# Reading an antibody interface on PemK

The surface of Actinomycetes growth inhibitor PemK that this antibody Fv covers is mostly loops, rich in aspartate and glutamate. Beside them lies the end of a helix near the C-terminus, which offers a leucine and a tyrosine. Every structure and binding effect described here is a computational prediction, not a measurement.

Target: MTTFSESQAEFPGAEGPYATTEADPGDVGAVRTQYAPEHDGDPDPGEIVWTWVPYEERDGRGKDRPVLVVAREEAGTLLAVQLTSKRHDGGDWLAIGAGPWDREGRDSWVVLDRVLRVHDRGMRREACALDRGRFNLVVNRLRELYGWA

Starting Fv: VH: DVQLQESGPSLVKPSQTLSLTCSVTGDLSLFVGSSWIRKFPGNRLEYMGYVTRRGKPRYNPSLKSRISITRDTSKNQYYLDLNSVTTEDTATYYCANLALTYWGQGTLVTVSA VL: DIVLTQSPATLSVTPGNSVSLSCRASQSISSSLHWYQQKSHESPRLLIKAASTRASGIPSRFSGSGSGTDFTLSINSVETEDFGMYFCQQRKGYRATFGGGTKLEIK

Predicted complex (target, then binder):
Amino acid sequence: MTTFSESQAEFPGAEGPYATTEADPGDVGAVRTQYAPEHDGDPDPGEIVWTWVPYEERDGRGKDRPVLVVAREEAGTLLAVQLTSKRHDGGDWLAIGAGPWDREGRDSWVVLDRVLRVHDRGMRREACALDRGRFNLVVNRLRELYGWA
Amino acid sequence: DVQLQESGPSLVKPSQTLSLTCSVTGDLSLFVGSSWIRKFPGNRLEYMGYVTRRGKPRYNPSLKSRISITRDTSKNQYYLDLNSVTTEDTATYYCANLALTYWGQGTLVTVSA
Amino acid sequence: DIVLTQSPATLSVTPGNSVSLSCRASQSISSSLHWYQQKSHESPRLLIKAASTRASGIPSRFSGSGSGTDFTLSINSVETEDFGMYFCQQRKGYRATFGGGTKLEIK
Repeated sequence: MTTFSESQAEFPGAEGPYATTEADPGDVGAVRTQYAPEHDGDPDPGEIVWTWVPYEERDGRGKDRPVLVVAREEAGTLLAVQLTSKRHDGGDWLAIGAGPWDREGRDSWVVLDRVLRVHDRGMRREACALDRGRFNLVVNRLRELYGWA
Repeated sequence: DVQLQESGPSLVKPSQTLSLTCSVTGDLSLFVGSSWIRKFPGNRLEYMGYVTRRGKPRYNPSLKSRISITRDTSKNQYYLDLNSVTTEDTATYYCANLALTYWGQGTLVTVSA
Repeated sequence: DIVLTQSPATLSVTPGNSVSLSCRASQSISSSLHWYQQKSHESPRLLIKAASTRASGIPSRFSGSGSGTDFTLSINSVETEDFGMYFCQQRKGYRATFGGGTKLEIK
């Protein structure tokens, strides 16, 4: 048994120039939300990726979590929403059911009231995408909440 | 739909704090935060800032030292405080959602001795 | 900071005629330009989002165009209910700014 801390493993997006941050809804400019999860190796809207998601306390802690890519910004960064398997009743999340992002087959929800900014180099990819129908439901709700085109 | 209504005093003296409340009713699934906007005499609009439902505010830098936007989610109310007002703060104040698609009716606040 | 300059300040038109309203940004904002209408004693109403997309319920006589720094709101065959103030608005970064407005009035 090792004597070092297993929690010290580095995860894409945890720190450095490609760290995942929380996007300010007032800072989001023009975005591209067109569903394209199989584009030339670049992550695009519709893809589910894993990245370090910082806790709201912003104390350097966080967790590697699946996020749904919902938009690409002009500067080349991505906007994403976190997936969770905990059931939620409020209108600030949307049920997306089960899929390959959860080995245990649990139902998932996306968290709509917290938008993340993710870098191509700050994520881990597992060839995982949400289908167009469910993706469109998520993006339409985000457009309504935040005024995206 | 979401309905927004501003409330608060219509007259505030210089150097005091202007305090307004935005009450939100209707379909709250469409409301993840509130913006505040004011319209000066002469029809100039100024975006003042917002607070998200999670409580994270952002302010117009021109107001940063004087403005506070907060909320009470249990009451579905959002609050604007503007400190140290002058007559130049006389305006009609609006609350709105983050997307600026739902607006209150507005409330005129006059700053006068 | 981004300044939006609207012209003309006042536009007089006979109902049935068409008009164009201009908004110019001090630096490129791509297509992140929105148009609002405000009639007397009413709150602002979103007309066009992202330069060219009509908001829900907006009549087809309203259309928007432009990108970068130069944007236009067009109203084909102005109707009497269209008179009022028109504002452009942008949000790049965490600050939103509005143009100074164009008053559309009956000739």

H: and L: mark the binder's heavy and light chains, and unprefixed residues belong to PemK. Numbering runs sequentially along each chain, without an antibody scheme. Each step mutates the template, the best design so far.

## The heavy-chain face and the light-chain rim

Step 1 is H:S29L/H:V32Y/H:Y50N. In CDR-H1, H:S29 rests against G91, and H:V32 against D113, L145 and Y146. In CDR-H2, H:Y50 hydrogen-bonds to D24 and covers G26. The predicted binding outlook is strongly negative. The mutant has no reliable pose, so its contacts cannot tell us which mutation is responsible.

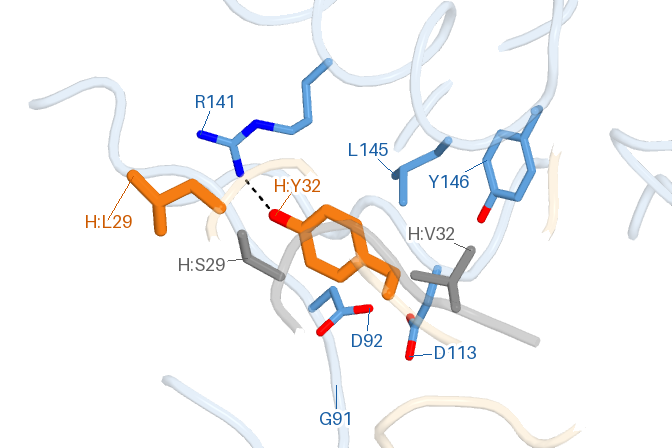
H:V32Y and H:S29L near G91, D113, L145 and Y146, with old side chains gray, new ones orange and target residues blue. In every panel, a dashed line is a polar contact in that particular model; the text follows the consensus of the predictions, so the two can differ.

Step 2, L:S32N/L:R91N, changes residues in CDR-L1 and CDR-L3 that only graze A30 and G26, respectively. The computed effect on binding is an improvement, and the pair enters the template. Both asparagines stay peripheral, L:N32 near A30 and A149, L:N91 near V28 and G147. The gain may be indirect: H:S29 picks up a hydrogen bond to R141, H:T52 reaches P25 and L:A50 meets A149.

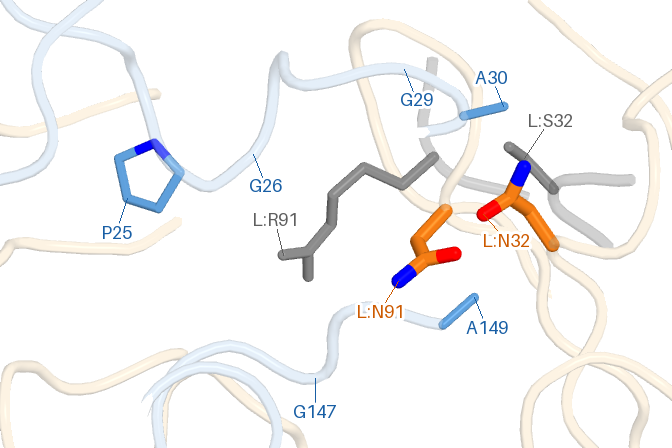
L:R91N and L:S32N near G26, A30, G147 and A149.

## CDR-H2 and the acidic loops

Step 3 is H:S29A/H:R54G. The serine touches G91 and bonds to R141, while the arginine lies against R114 and forms salt bridges with E56 and D113. This binder is predicted to be a much weaker hit than the template. Alanine keeps G91 and the backbone bond to R141 but loses the side-chain bond, and glycine makes no lasting contact. Losing the arginine's charge pairing is the likelier cause, though the mutations are not separated.

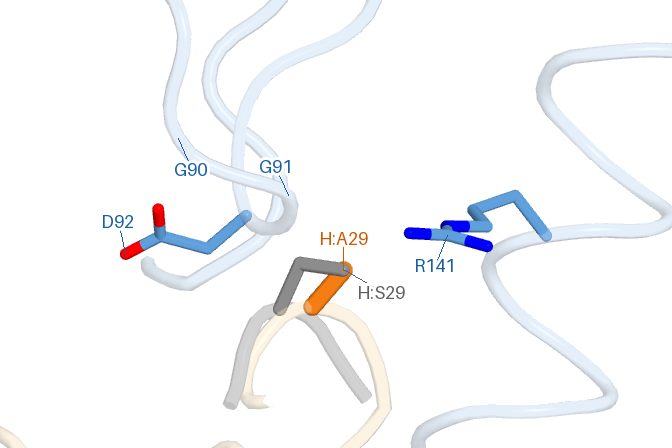
H:S29A beside G90, G91, D92 and R141.

Step 4, H:R58K, replaces an arginine that leans on D24 and pairs with both D24 and D27. It appears inconsequential for predicted binding, and the template stays. Lysine keeps both salt bridges, although H:Y50 loses its hydrogen bond to D24. Either positive side chain seems to serve.

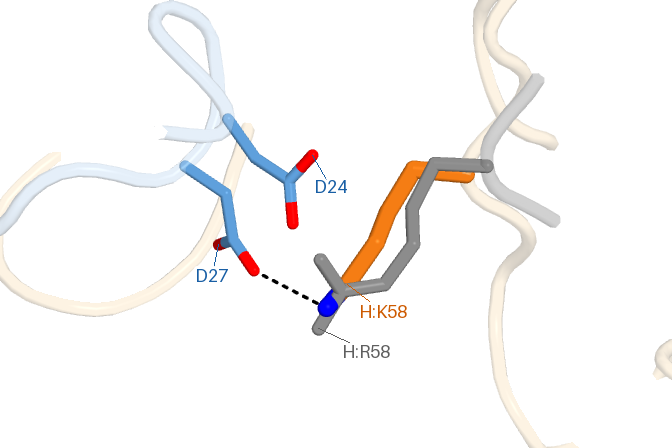
H:R58K with D24 and D27.

Step 5 makes the same swap at H:R53, which bridges D92 and D113. The computed outlook for H:R53K is neutral, so arginine remains. Lysine pairs with D92 alone, and the side-chain bond from H:S29 to R141 disappears. Neither lost contact looks essential.

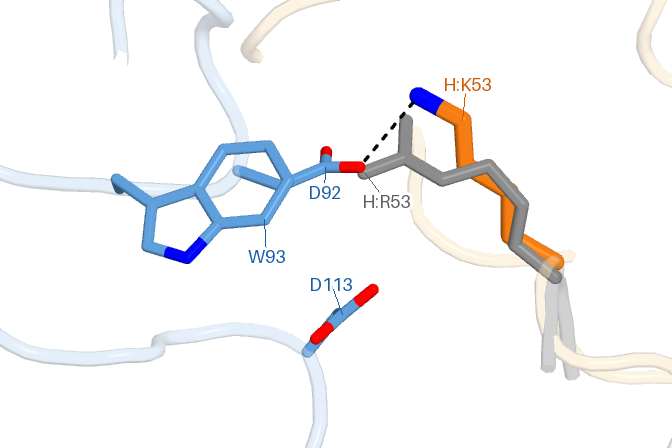
H:R53K near D92, W93 and D113.

Step 6 is H:K56F. The lysine forms a salt bridge with E22 but also sits near the target's positive R58. The predicted effect on binding is an improvement, and H:F56 joins the template. The ring lies along E22, A23 and D24, plausibly trading mixed electrostatics for broad surface contact. Elsewhere, H:R54 loses its D113 salt bridge, while H:S29 gives up its side-chain bond to R141, reaches G90 and bonds to the backbones of G91 and D92. Even an acidic loop can welcome an aromatic ring.

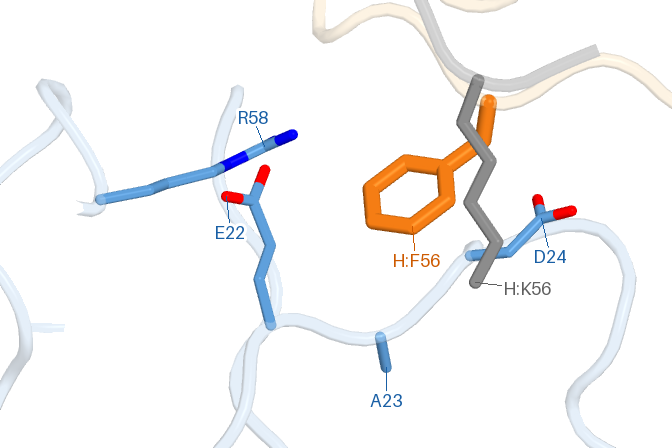
H:K56F by E22, A23, D24 and R58, with the old binder laid onto the new pose.

Step 7 revisits H:R58K, now with the arginine touching and pairing with D27 alone. The mutant is a comparable hit in the prediction and is not adopted. Lysine reproduces those contacts, again suggesting that charge matters more than the shape of the side-chain tip.

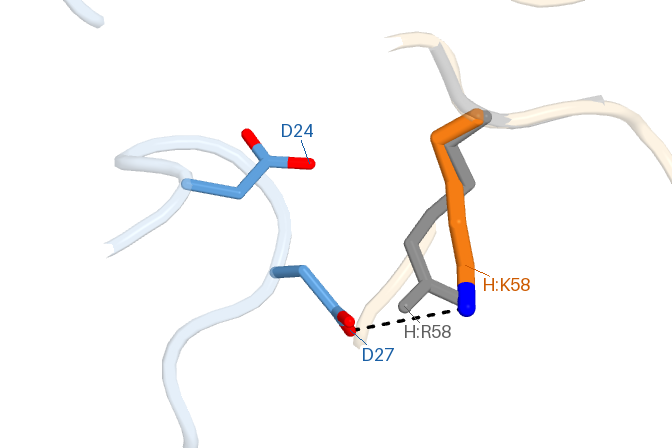
H:R58K in the H:F56 background, with D24 and D27.

## Between the D24 loop and the helix end

Step 8 is H:Y50W/H:A99N/L:N91S. H:Y50 bonds to D24 and lies over D24 and G26. H:A99, in CDR-H3, skims E144 through G147, and L:N91 bonds to the G147 backbone. The combination appears highly detrimental to predicted binding. No trustworthy pose emerges. Tryptophan is bulkier and lacks tyrosine's hydroxyl, but either companion could also be responsible.

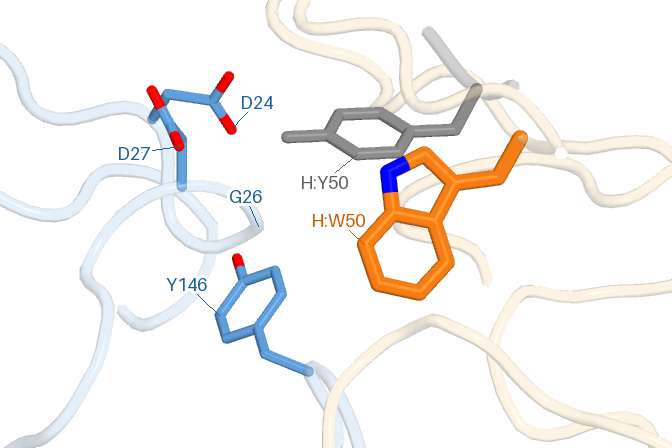
H:Y50W amid D24, G26, D27 and Y146.

Step 9, H:P57T/H:R58K/L:N91R, changes a proline that brushes D24, the arginine paired with D27 and the asparagine bonded to G147. The predicted outlook is positive, and all three carry forward, returning L:91 to its starting residue. Threonine still only brushes D24, lysine holds D27, and L:R91 gives up the G147 bond and sits loosely by Y146.

The grip on D27 grows, as H:Y50 bonds to its backbone and L:Y94 regains its contact and hydrogen bond there. H:V32 and H:R54 lose touch with D113, and H:T52 with P25. Removing proline may let CDR-H2 settle differently, but no mutation can be credited alone.

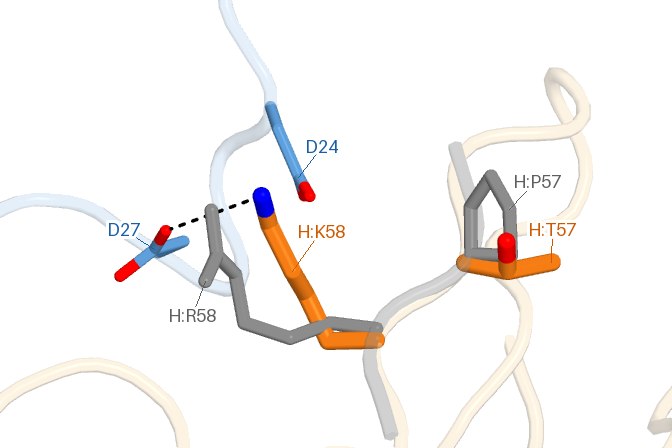
H:R58K and H:P57T beside D24 and D27.

Step 10 reshapes hydrophobic side chains with H:L30V/H:F56L/H:L98I. H:L30 lightly touches G91 and L145, H:F56 spans E22 to D24, and H:L98 in CDR-H3 presses against Y146. The computed effect is a large reduction in binding. Valine meets E144, isoleucine keeps Y146, and leucine at H:56 misses A23. H:R53 also loses its D113 salt bridge, and H:R54 shifts from E22 toward E56 and D113. Losing the flat ring may matter, but these modest changes do not fully explain the drop.

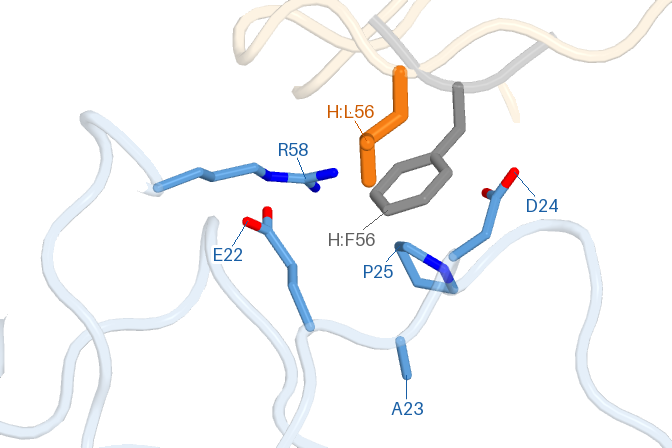
H:F56L along E22, A23, D24 and P25, with the target's R58 nearby.

## CDR-L3, CDR-H1 and their neighbors

Step 11 is L:Y94F. This CDR-L3 tyrosine rests on D27 and bonds to it through its own backbone. The mutant is predicted to be a comparable hit, leaving the template unchanged. Phenylalanine keeps the contact without the bond, so both that bond and the hydroxyl seem dispensable.

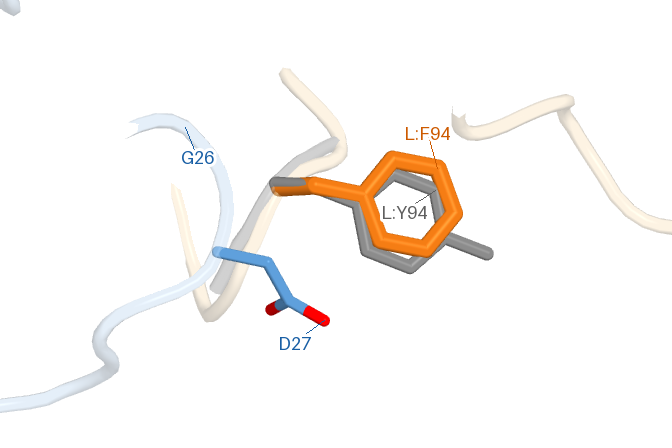
L:Y94F next to G26 and D27.

Step 12 is H:S29H/H:V32L/H:Y50F. The serine nestles along G90 to D92 with bonds to the backbone, the valine touches L145 and Y146, and the tyrosine covers D24 and G26 while bonding to D24 and the D27 backbone. The trio appears severely detrimental to modelled binding. Histidine touches and bonds to D92 only, leucine adds D113, and phenylalanine retains just G26. L:Y94 also lets go of D27. Lost anchoring on either loop could account for the result.

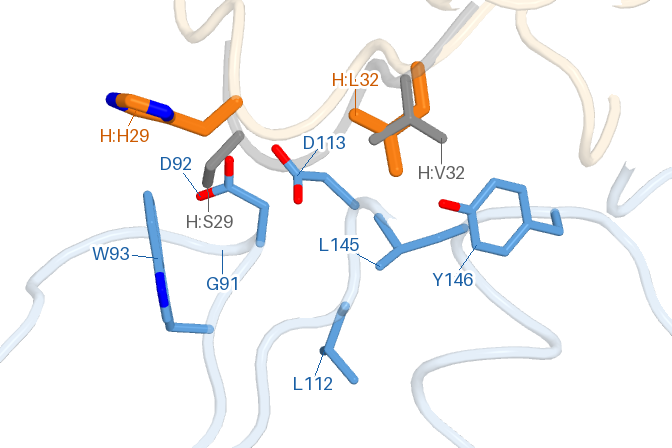
H:S29H and H:V32L near G91, D92, D113, L145 and Y146.

Step 13, H:L30I/L:Y94F, alters the leucine loosely facing G91 and L145 together with the tyrosine on D27. The computed outlook is neutral, and neither is kept. Isoleucine grazes L145, while the phenylalanine now lies against P25, G26 and Y146. H:Y50 loses G26 and its D27 bond but keeps its bond to D24. The ring at L:94 apparently has more than one acceptable resting place.

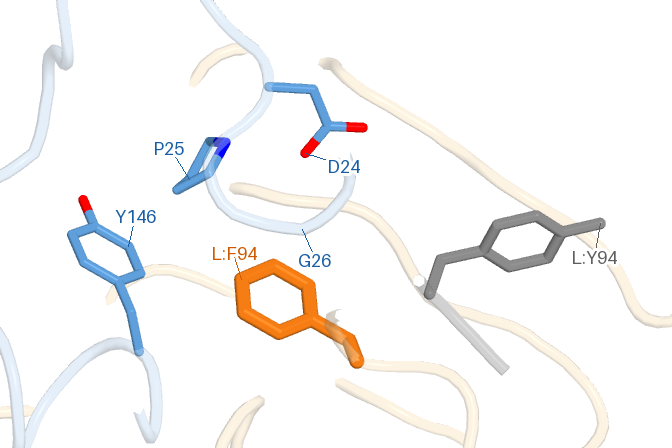
L:Y94F near P25, G26 and Y146, with the old binder laid onto the new pose.

Step 14 is H:L30H/H:Y50F, changing that same peripheral leucine and the tyrosine bonded to D24 and D27. The predicted effect on binding is a steep reduction. Histidine makes only glancing contact with R141, E144 and L145. Phenylalanine still covers D24 and G26 but cannot form the hydroxyl's bonds, and a new salt bridge from H:K58 to D24 does not rescue the design. The missing hydroxyl is the leading suspect, although histidine may contribute.

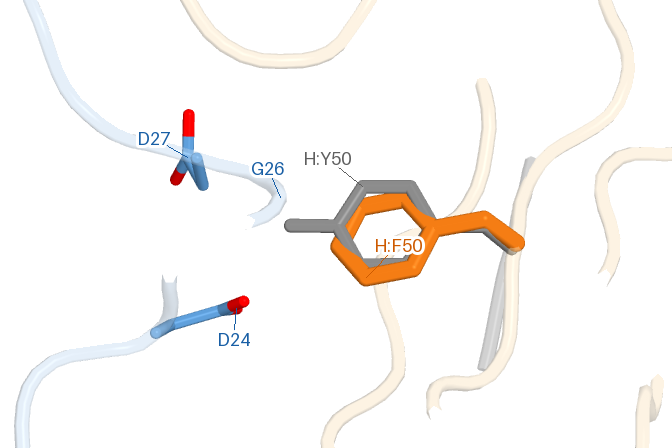
H:Y50F with D24, G26 and D27.

Step 15, H:S29D/L:G93F, replaces the serine bonded along G90 to D92 and a glycine that skirts G26 to V28. This binder is a comparable hit by prediction, so the template stands. Aspartate stays against the loop but loses the hydrogen bonds and brings its charge close to D92. Phenylalanine finds no stable partner, and H:L30 settles onto G91. Fitting against this loop may matter more than bonding to it.

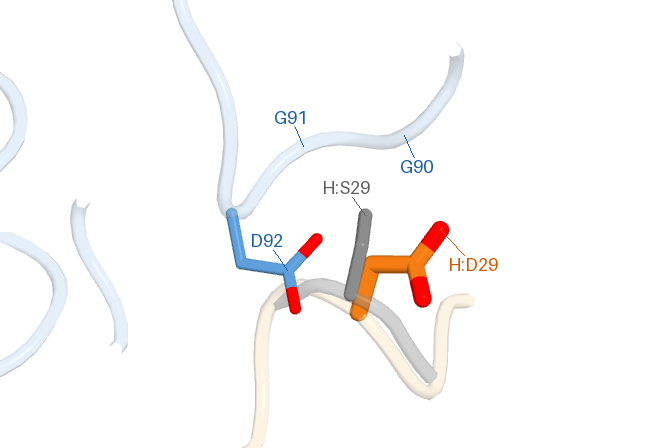
H:S29D alongside G90, G91 and D92.

## CDR-H3 and the helix end

Step 16, H:L98P, replaces the leucine resting against Y146. It appears detrimental to predicted binding and is not kept. Proline makes no persistent target contact. H:S29 also loses its close contact with G91, and H:Y50 its D27 bond, though L:R91 gains a bond to the G147 backbone. The cost probably comes from uncovering Y146, from constraining the CDR-H3 backbone, or from both.

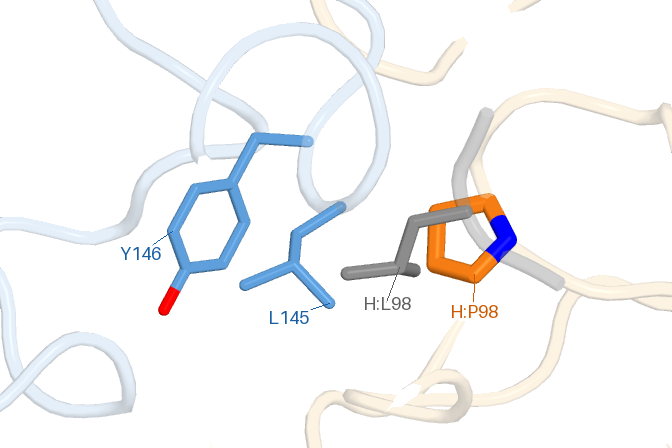
H:L98P facing L145 and Y146.

## What PemK wants from a binder

The best design is the template from step 9, which differs from the start by H:K56F/H:P57T/H:R58K/L:S32N. It is predicted to bind far better than the starting Fv, with a confidently modelled interface.

Final Fv: VH: DVQLQESGPSLVKPSQTLSLTCSVTGDLSLFVGSSWIRKFPGNRLEYMGYVTRRGFTKYNPSLKSRISITRDTSKNQYYLDLNSVTTEDTATYYCANLALTYWGQGTLVTVSA VL: DIVLTQSPATLSVTPGNSVSLSCRASQSISSNLHWYQQKSHESPRLLIKAASTRASGIPSRFSGSGSGTDFTLSINSVETEDFGMYFCQQRKGYRATFGGGTKLEIK

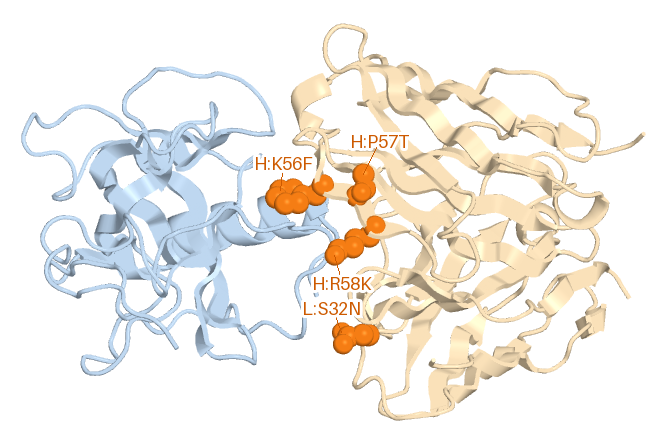
The whole final complex, with PemK pale blue, the binder pale orange and side chains that differ from the start as orange spheres.

The predictions favor an interface carried mainly by CDR-H2. Along E22 to D27, they favor an aromatic ring at H:56 and a tyrosine at H:50, whose hydroxyl can bond to D24 and D27. Every design replacing that tyrosine fares much worse, though always with other mutations present. Positive side chains meet the surrounding acids: arginine at H:54 for E22 and E56, and either arginine or lysine at H:53 for D92 and at H:58 for D27.

At the helix end, the favored designs keep hydrophobic contact, with H:V32 against L145 and Y146 and H:L98 against Y146. A compact serine or aspartate at H:29 fits the G90 to D92 loop, and either tyrosine or phenylalanine serves at L:94.

The clearest single change to avoid is proline at H:98. On the evidence of combined mutations, the predictions also argue against removing the hydroxyl at H:50, the charged side chain at H:54 or the ring at H:56, and against enlarging H:29 and H:32 together.